Sequence changes in a minibinder for diadenosine hexaphosphate hydrolase

The target was diadenosine hexaphosphate hydrolase from Lactobacillales, possibly a single domain of it.

Target sequence: MDYIQNIRKKVGKDKIILNFTCGILNQSGKILLQKRADKGTWGLPGGAIELGESALEALVREFYEETGIEVRAEKLLNVYTKYSDSYPNGDEAQVLTILYLVSSENSISTNFFTSDETLELGFFDHGDIQNIEIVNQQHQDMINDFFENKFPIDR

Starting binder: VRVVRVTLLPPIERYGARRGRRRSRRRLRRRLTRRQLRRALRAAQAVIERIGASADVEIRIRAFPRDDERVGALVQVPVGDEVYRSIVRLPAND

Co-folded model of the target and the binder:
Amino acid sequence: MDYIQNIRKKVGKDKIILNFTCGILNQSGKILLQKRADKGTWGLPGGAIELGESALEALVREFYEETGIEVRAEKLLNVYTKYSDSYPNGDEAQVLTILYLVSSENSISTNFFTSDETLELGFFDHGDIQNIEIVNQQHQDMINDFFENKFPIDR
Amino acid sequence: VRVVRVTLLPPIERYGARRGRRRSRRRLRRRLTRRQLRRALRAAQAVIERIGASADVEIRIRAFPRDDERVGALVQVPVGDEVYRSIVRLPAND
């Protein structure tokens, strides 16, 4: 018991599991990424699953809020369970992310896009990914796993 | 460039709208306030200027709830086969 109490002391009592969902919109071999205003780094559209939502409901909502694109899920690609995120106040969270392949009704152009939260949208192939900064290792792994066709994978 | 139509689309309802959610979803009004409409139209004007549209354009505006109980708007400017988008935060209701 003292071991467990010591672990809690180091990571805080409010350590939580955050439930996220992300979507890959593939258009002719390139995937949609967003450049977020808060850090200026690129990532897959998605976000936290709110109480009372399924992962799919959260995905569609977050995708629309961030990009203005209505999507539907084509299939579940993977579930990522062993990632952590740290906050400036010292709190840590374990992050569970459900990744979907999604589609849109129409072809999407990113030639001009503006948002208070998103600086830029773009479509990238695997080679393009090497030239941009991805927000964190989890998004980098999800993107690589998709292009390398590694599903299912335990991460 | 002349704006020939401004369409206020119905607000977004969440995908798979739910029975059994613990808290009620906030219902968005179908009508924007004057301040909200002005903000959305400024965003649309910025899009039109940046793309350099030389033909008449339509503007579509759709409000949606945000997770902070505020209101966002998707502003769309369709030109040919493309739809140009701006996502903005609307001012609170007066």
């Amino acid at each position: 018991m003292d071991y467990i109490q010591n672990i809690r002391k180091k990571v805080g009592k409010d350590k939580i599991i955050l439930n996220f969902t992300c979507g890959i919109l593939n258009q002719s071999g390139k995937i949609l990424l967003q450049k977020r205003a808060d850090k200026g780094t690129w990532g897959l559209p998605g976000g936290a699953i709110e109480l009372g939502e399924s992962a799919l409901e959260a995905l569609v909502r977050e995708f629309y809020e961030e990009t203005g694109i209505e999507v539907r899920a084509e299939k579940l690609l993977n579930v990522y369970t062993k990632y952590s995120d740290s906050y400036p106040n010292g709190d840590e969270a374990q992050v569970l992310t459900i990744l979907y392949l999604v589609s849109s009704e129409n072809s999407i152009s990113t030639n001009f896009f503006t948002s208070d939260e998103t600086l830029e949208l773009g479509f990238f192939d695997h080679g393009d990914i090497q030239n941009i900064e991805i927000v964190n290792q989890q998004h980098q792994d999800m993107i690589n796993d998709f292009f390398e066709n590694k599903f299912p994978i335990d991460r | 460039v002349r704006v020939v139509r401004v369409t206020l689309l119905p607000p977004i309802e969440r995908y798979g709208a739910r029975r059994g959610r613990r808290r009620s979803r906030r219902r968005l009004r179908r009508r924007l306030t004057r301040r909200q409409l002005r903000r959305a139209l400024r965003a649309a004007q910025a899009v039109i200027e940046r793309i350099g549209a030389s033909a008449d354009v339509e503007i579509r505006i759709r409000a949606f709830p945000r997770d902070d109980e505020r209101v966002g708007a998707l502003v769309q400017v369709p030109v040919g086969d493309e739809v140009y988008r701006s996502i903005v935060r609307l001012p609170a209701n007066d």

Every structure and every statement about binding here came from a computed prediction, and none was measured.

Mutant 1. The starting binder received Tyr15Phe and Arg21Lys. Loop residue Tyr15 had rested against the target's Leu56, Glu57 and Val60, while Arg21, in helix 1, had no consistent contact. The pair was computed to be favorable and became the running best. Phe15 lay against target Arg61 and Tyr64, Lys21 stayed free, and binder Arg14 no longer sat near the like-charged Arg61. Better ring packing and less repulsion may have helped, though neither change was tested alone.

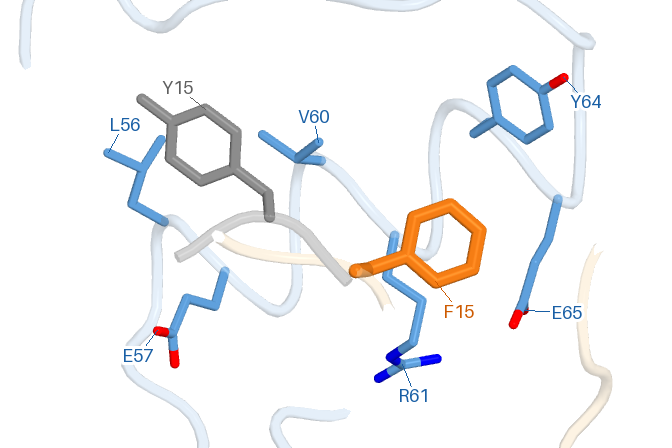
Tyr15Phe near target Val60, Arg61 and Tyr64, with the old side chain gray, the new one orange and target residues blue. The close-ups each come from a single predicted structure, whose polar contacts are dashed; the text goes by what most predictions agree on, which may be fewer bonds.

Mutant 2. Gly16Tyr replaced a loop glycine that had only grazed the target's Glu57. The modelled interaction got stronger, and the change was carried forward. Tyr16 leaned on target Arg61 and hydrogen-bonded to Glu65, and binder Arg62 gained a hydrogen bond to target Tyr64. A ring tipped with a hydroxyl probably suited this helix face, offering a flat surface to the arginine and a donor to the glutamate.

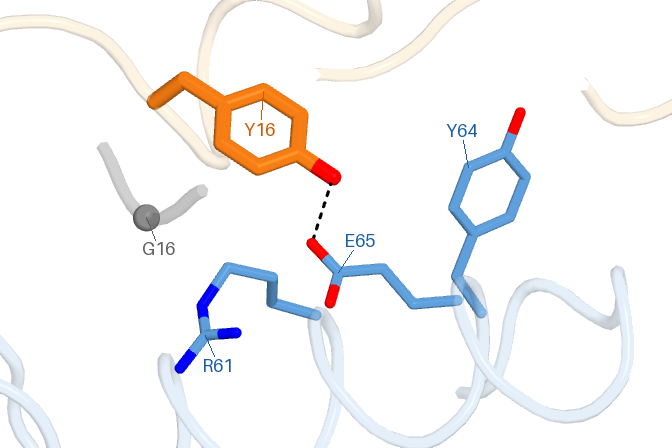
Gly16Tyr beside target Arg61, Tyr64 and Glu65, with the old binder laid onto the new pose.

Mutant 3. Tyr16Met was combined with Asp67Tyr. Tyr16 had engaged target Arg61 and Glu65, and Asp67, in strand 2, had sat near the like-charged target Glu50. The combination was predicted to be highly damaging and was dropped. Met16 scarcely reached Arg61, and binder Arg62 lost its bond to target Tyr64, although Tyr67 made a backbone hydrogen bond to Glu65. Losing the ring at 16 may have outweighed any relief of repulsion.

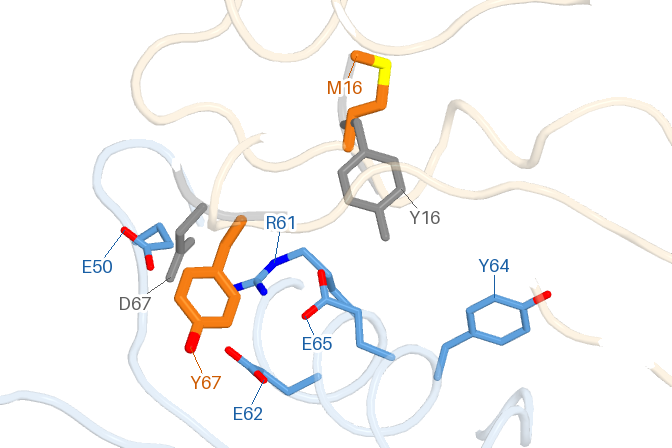
Tyr16Met and Asp67Tyr with target Glu50, Arg61, Tyr64 and Glu65.

Mutant 4. Arg66Tyr altered a strand 2 residue that had formed a salt bridge with the target's Glu117. The modelled interaction got weaker, so the running best stood. Tyr66 still hydrogen-bonded to Glu117, but a neutral hydroxyl was probably a poor substitute for a positive charge beside this acidic loop.

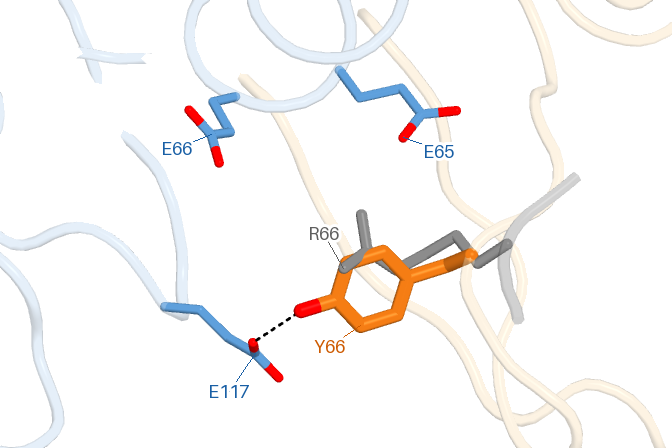
Arg66Tyr with target Glu65, Glu66 and Glu117.

Mutant 5. Arg19Tyr, in helix 1, came with Arg66Leu. The arginines had been salt-bridged to target Glu57 and Glu117, respectively. This mutant was computed to be strongly unfavorable and was set aside. It could not be placed reliably on the target, so its contacts were unknown. Removing positive partners for these acids was a plausible cause.

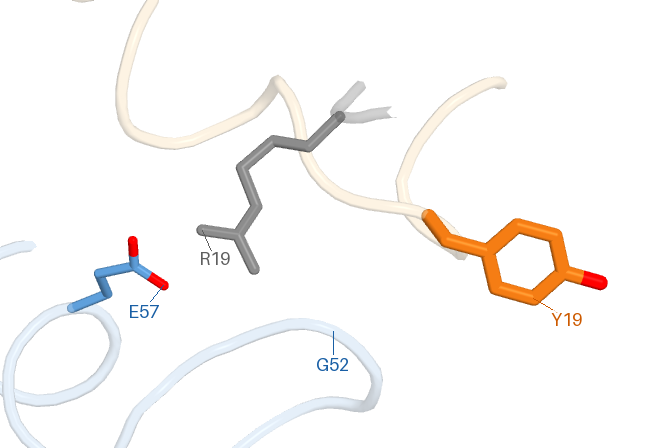
Arg19Tyr near target Gly52 and Glu57, with the mutant laid onto the earlier design's pose.

Mutant 6. The changes were Leu74Phe in strand 3 and Ile87Arg in strand 4. Leu74 had touched target Tyr64 and Gly68. Ile87 had nestled among target Glu66, Thr67, Phe113 and Ser115, its backbone bonded to Thr114 and Asp116. Together they were predicted to be harmful, and neither was kept. The binder shifted, with Phe74 spreading onto target Glu65 and Thr67, and Arg87 reaching Glu117 and the backbone of Glu65. These gains apparently did not repay the isoleucine's lost packing and backbone bonds, though the phenylalanine's share was unclear.

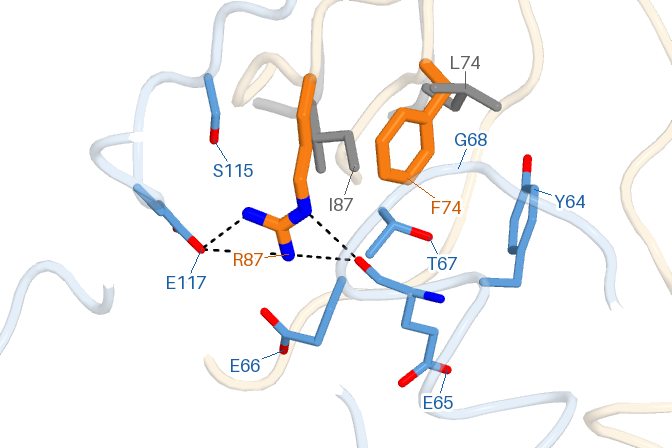
Ile87Arg and Leu74Phe with target Tyr64 through Gly68, Ser115 and Glu117.

Mutant 7. Tyr16Glu was paired with Ile87Arg. Tyr16 had contacted target Arg61 and Glu65, and Ile87 had bridged the target's helix and its Phe113 loop. The modelled interaction became far weaker, and the pair was discarded. No trustworthy placement emerged. Glu16 might have been repelled by Glu65, compounding the loss of the isoleucine.

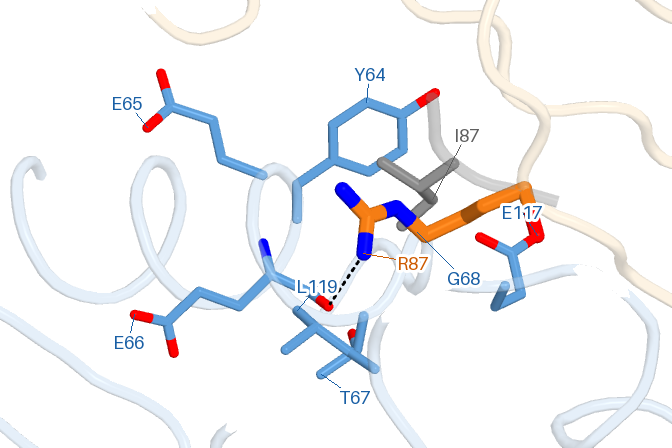
Ile87Arg with target Tyr64 through Gly68, Glu117 and Leu119.

Mutant 8. Leu74Gly removed the strand 3 side chain that had covered target Tyr64 and Gly68. The prediction was severely unfavorable, leaving the running best unchanged. Gly74 hardly met Tyr64, although binder Arg62 and Arg85 picked up contacts nearby. The change probably left a hydrophobic gap, and glycine may also have loosened the strand.

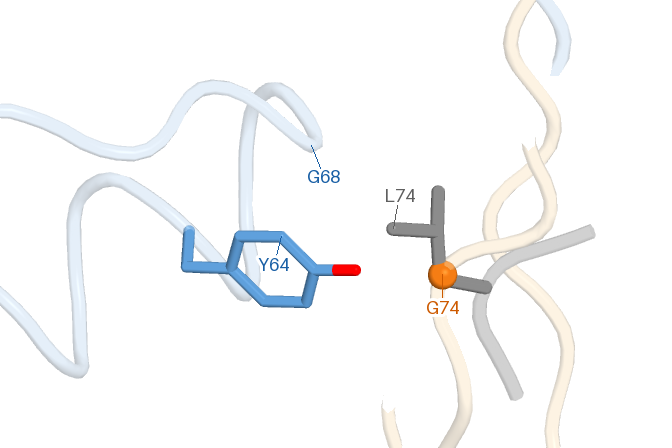
Leu74Gly opposite target Tyr64 and Gly68.

Mutant 9. Arg25Ala accompanied Arg85Val. Arg25, in helix 1, had only brushed target Glu50. Arg85, in strand 4, had lain against target Gly68 and Phe113, its backbone bonded to Thr114. The pair was predicted to be advantageous and became the running best. Val85 kept that bond and settled against target Ile108 and Phe113, while Ala25 made no lasting contact. Binder Lys21 gained a salt bridge to Glu50, and binder Glu82 lost a hydrogen bond to target Ser109. Valine plausibly suited both the strand and its nonpolar neighbors, but its contribution was not isolated.

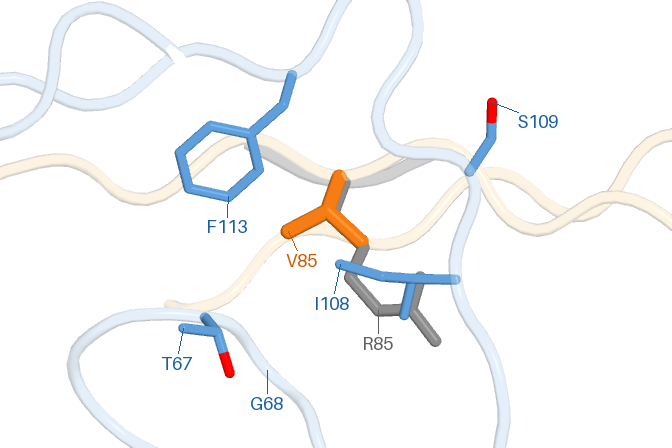
Arg85Val with target Gly68, Ile108, Ser109 and Phe113.

Mutant 10. Tyr16Val and Ala17Glu changed adjacent loop residues. Tyr16 had met target Arg61 and Glu65, and Ala17 had sat against target Gly52. A large weakening of the modelled interaction followed, and the mutant was dropped. Neither new residue held a contact, and binder Arg18 left target Glu50. Valine probably lacked the reach, while glutamate may have been unwelcome near the target's acids.

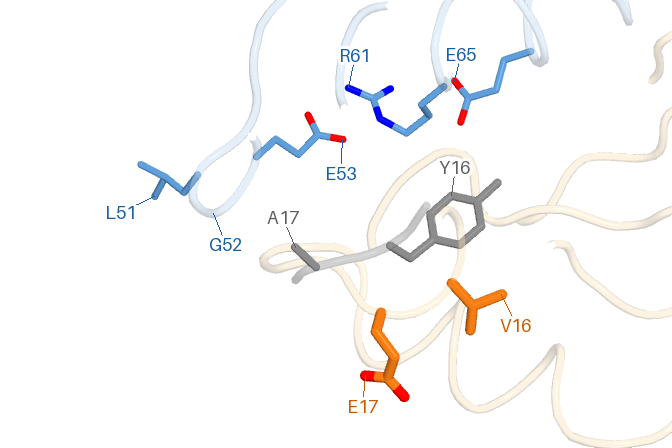
Tyr16Val and Ala17Glu with target Gly52, Glu53, Arg61 and Glu65.

Mutant 11. Arg66Gln was made alone, at the residue salt-bridged to target Glu117. It was predicted to be very harmful and was not kept. The model gave no dependable arrangement of the complex. Together with the tyrosine and leucine mutants, this suggested that position 66 needed its positive charge, and that polarity alone was insufficient.

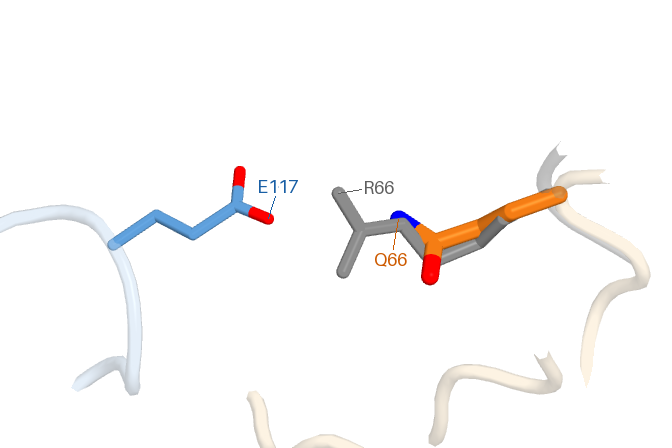
Arg66Gln near target Glu117, with the mutant laid onto the earlier design's pose.

Mutant 12. Lys21Arg restored the original helix 1 residue. Lys21 had paired with target Glu50 while lying near the like-charged Arg61. The change was predicted to be tolerated, with no clear gain, so lysine stayed. Arg21 bridged to target Glu65 as well as Glu50 but remained near Arg61, and binder Ala17 lost touch with target Gly52. Either positive side chain seemed to serve.

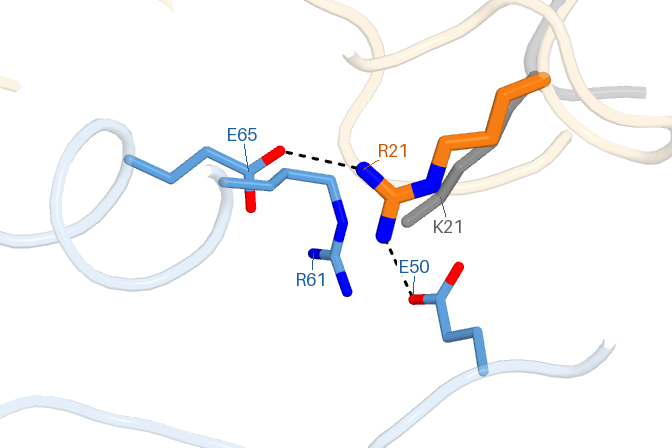
Lys21Arg among target Glu50, Arg61 and Glu65.

Mutant 13. Phe15Trp was combined with Arg89Lys. Phe15 had rested on target Val60, Arg61 and Tyr64, while Arg89, in strand 4, had touched target Asp116 and made a backbone hydrogen bond to it. The modelled interaction was essentially unchanged, and the running best was retained. Both new residues kept those contacts, although binder Ile12 and Arg18 lost theirs. The larger ring apparently found no new partner, and the backbone bond did not seem to require arginine.

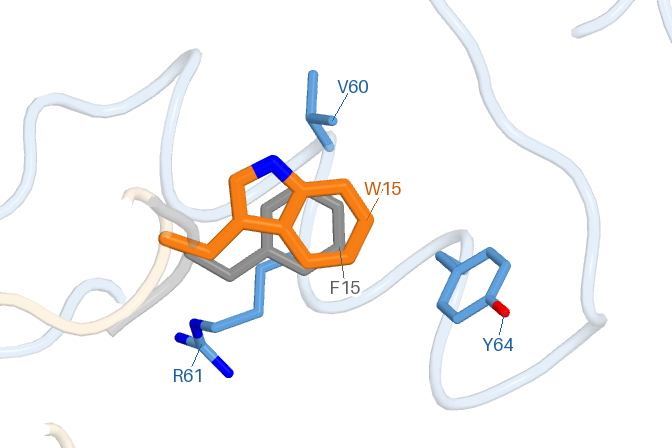
Phe15Trp with target Val60, Arg61 and Tyr64.

Mutant 14. Ile87Leu moved a side-chain branch at a residue that had fitted against target Glu66, Thr67 and Phe113, with backbone bonds to Thr114 and Asp116. It was computed to be highly unfavorable and was rejected. Leu87 kept those bonds but traded Glu66 for Ser115, and farther along the strand, binder Val83 and Tyr84 lost their hold on target Ser109. Isoleucine's particular shape may have kept the whole strand seated.

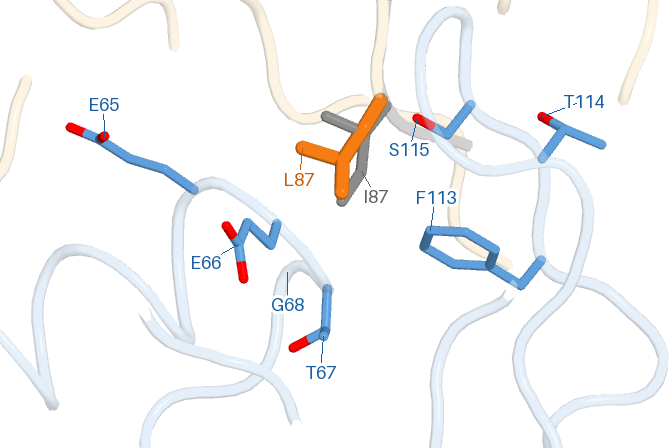
Ile87Leu with target Glu66, Thr67, Phe113, Thr114 and Ser115.

Mutant 15. Glu82Pro changed a strand 4 residue that had lain against target Ser109. The modelled interaction got much weaker, so glutamate stayed. Pro82 touched target Ser107 and Ser109, but the binder shifted, and its Ala17 and Arg18 left target Gly52 and Glu50. Proline's rigid backbone may have distorted the strand, or the glutamate itself may have mattered.

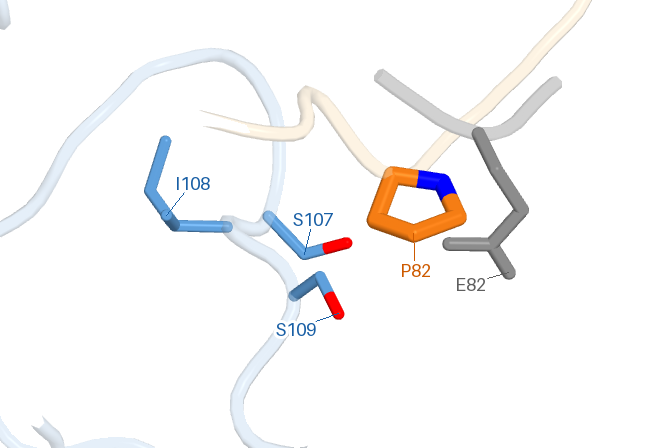
Glu82Pro beside target Ser107, Ile108 and Ser109, with the old binder laid onto the new pose.

Mutant 16. Ile87Thr put a smaller, polar residue where isoleucine had contacted target Glu66, Thr67 and Phe113. The change was predicted to be severely damaging and was discarded. Thr87 kept Phe113 and the backbone bond to Thr114, but lost Glu66, Thr67 and the bond to Asp116. Threonine branches like isoleucine, so the site seemed to need nonpolar bulk as well as that shape.

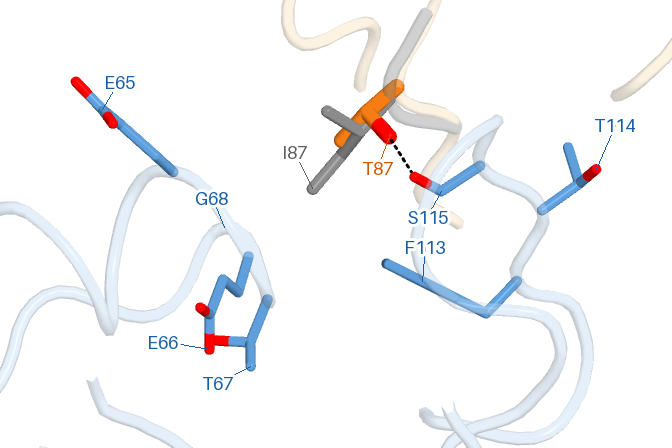
Ile87Thr with target Glu66, Thr67, Phe113 and Thr114.

Mutant 17. Tyr16Thr came with Lys21Asn. Tyr16 had engaged target Arg61 and Glu65, and Lys21 had been salt-bridged to target Glu50. Computed to be strongly unfavorable, the pair was not carried forward. Neither shorter residue kept a stable contact, and binder Arg18 moved near the like-charged Arg61. Lost reach and lost charge could each have contributed.

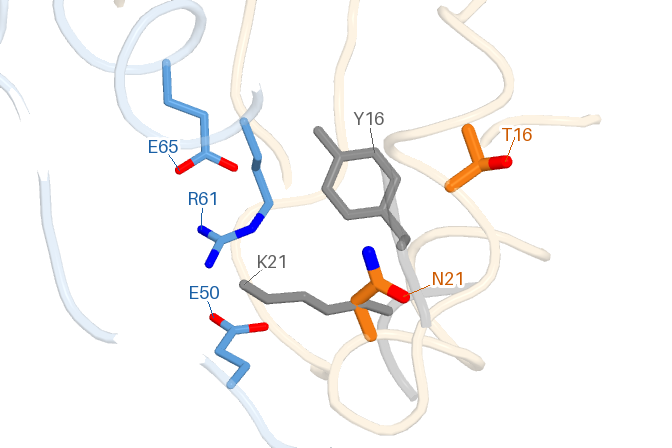
Lys21Asn and Tyr16Thr with target Glu50, Arg61 and Glu65.

Mutant 18. Glu82Tyr placed a ring where glutamate had touched target Ser109. It was predicted to be very harmful, and the running best stood. Tyr82 still met Ser109, while binder Arg50 and Tyr84 lost packing against target Thr114 and Phe112, and binder Arg18 left target Glu50. The local contacts did not explain why tyrosine, like proline, cost so much.

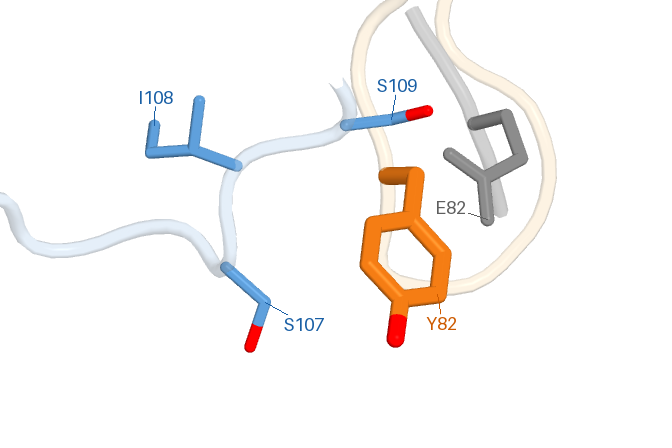
Glu82Tyr beside target Ser107, Ile108 and Ser109.

The best design overall was mutant 9, carrying Tyr15Phe, Gly16Tyr, Arg21Lys, Arg25Ala and Arg85Val. Its modelled interaction was far stronger than the starting binder's, and its interface was predicted with confidence.

Final binder: VRVVRVTLLPPIERFYARRGKRRSARRLRRRLTRRQLRRALRAAQAVIERIGASADVEIRIRAFPRDDERVGALVQVPVGDEVYVSIVRLPAND

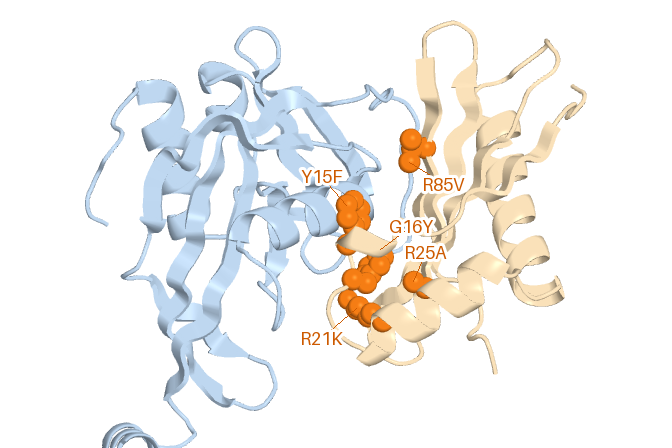
The whole final complex, with the target pale blue, the binder pale orange and side chains that differ from the start as orange spheres.

The predictions favored a binder that gripped both the target's helix around Tyr64 and its loop from Ile108 to Glu117. Along that loop, binder strand 4 made backbone hydrogen bonds through Val83, Val85, Ile87 and Arg89. Position 87 needed isoleucine's branched, nonpolar shape, and valine at 85 fitted against target Ile108 and Phe113. On the helix, the predictions favored an aromatic ring at binder position 15, tyrosine at 16 to meet target Arg61 and Glu65, and leucine at 74 over target Tyr64. Among the charges, they favored arginine at binder position 66 for target Glu117, and accepted lysine or arginine at 21 for target Glu50.

They argued against neutral residues at binder position 66, glycine at 74, proline or tyrosine at 82, and even a substitute as close as leucine at 87. Every mutant that gave up Tyr16 was also predicted to bind far more weakly, although each carried a second change.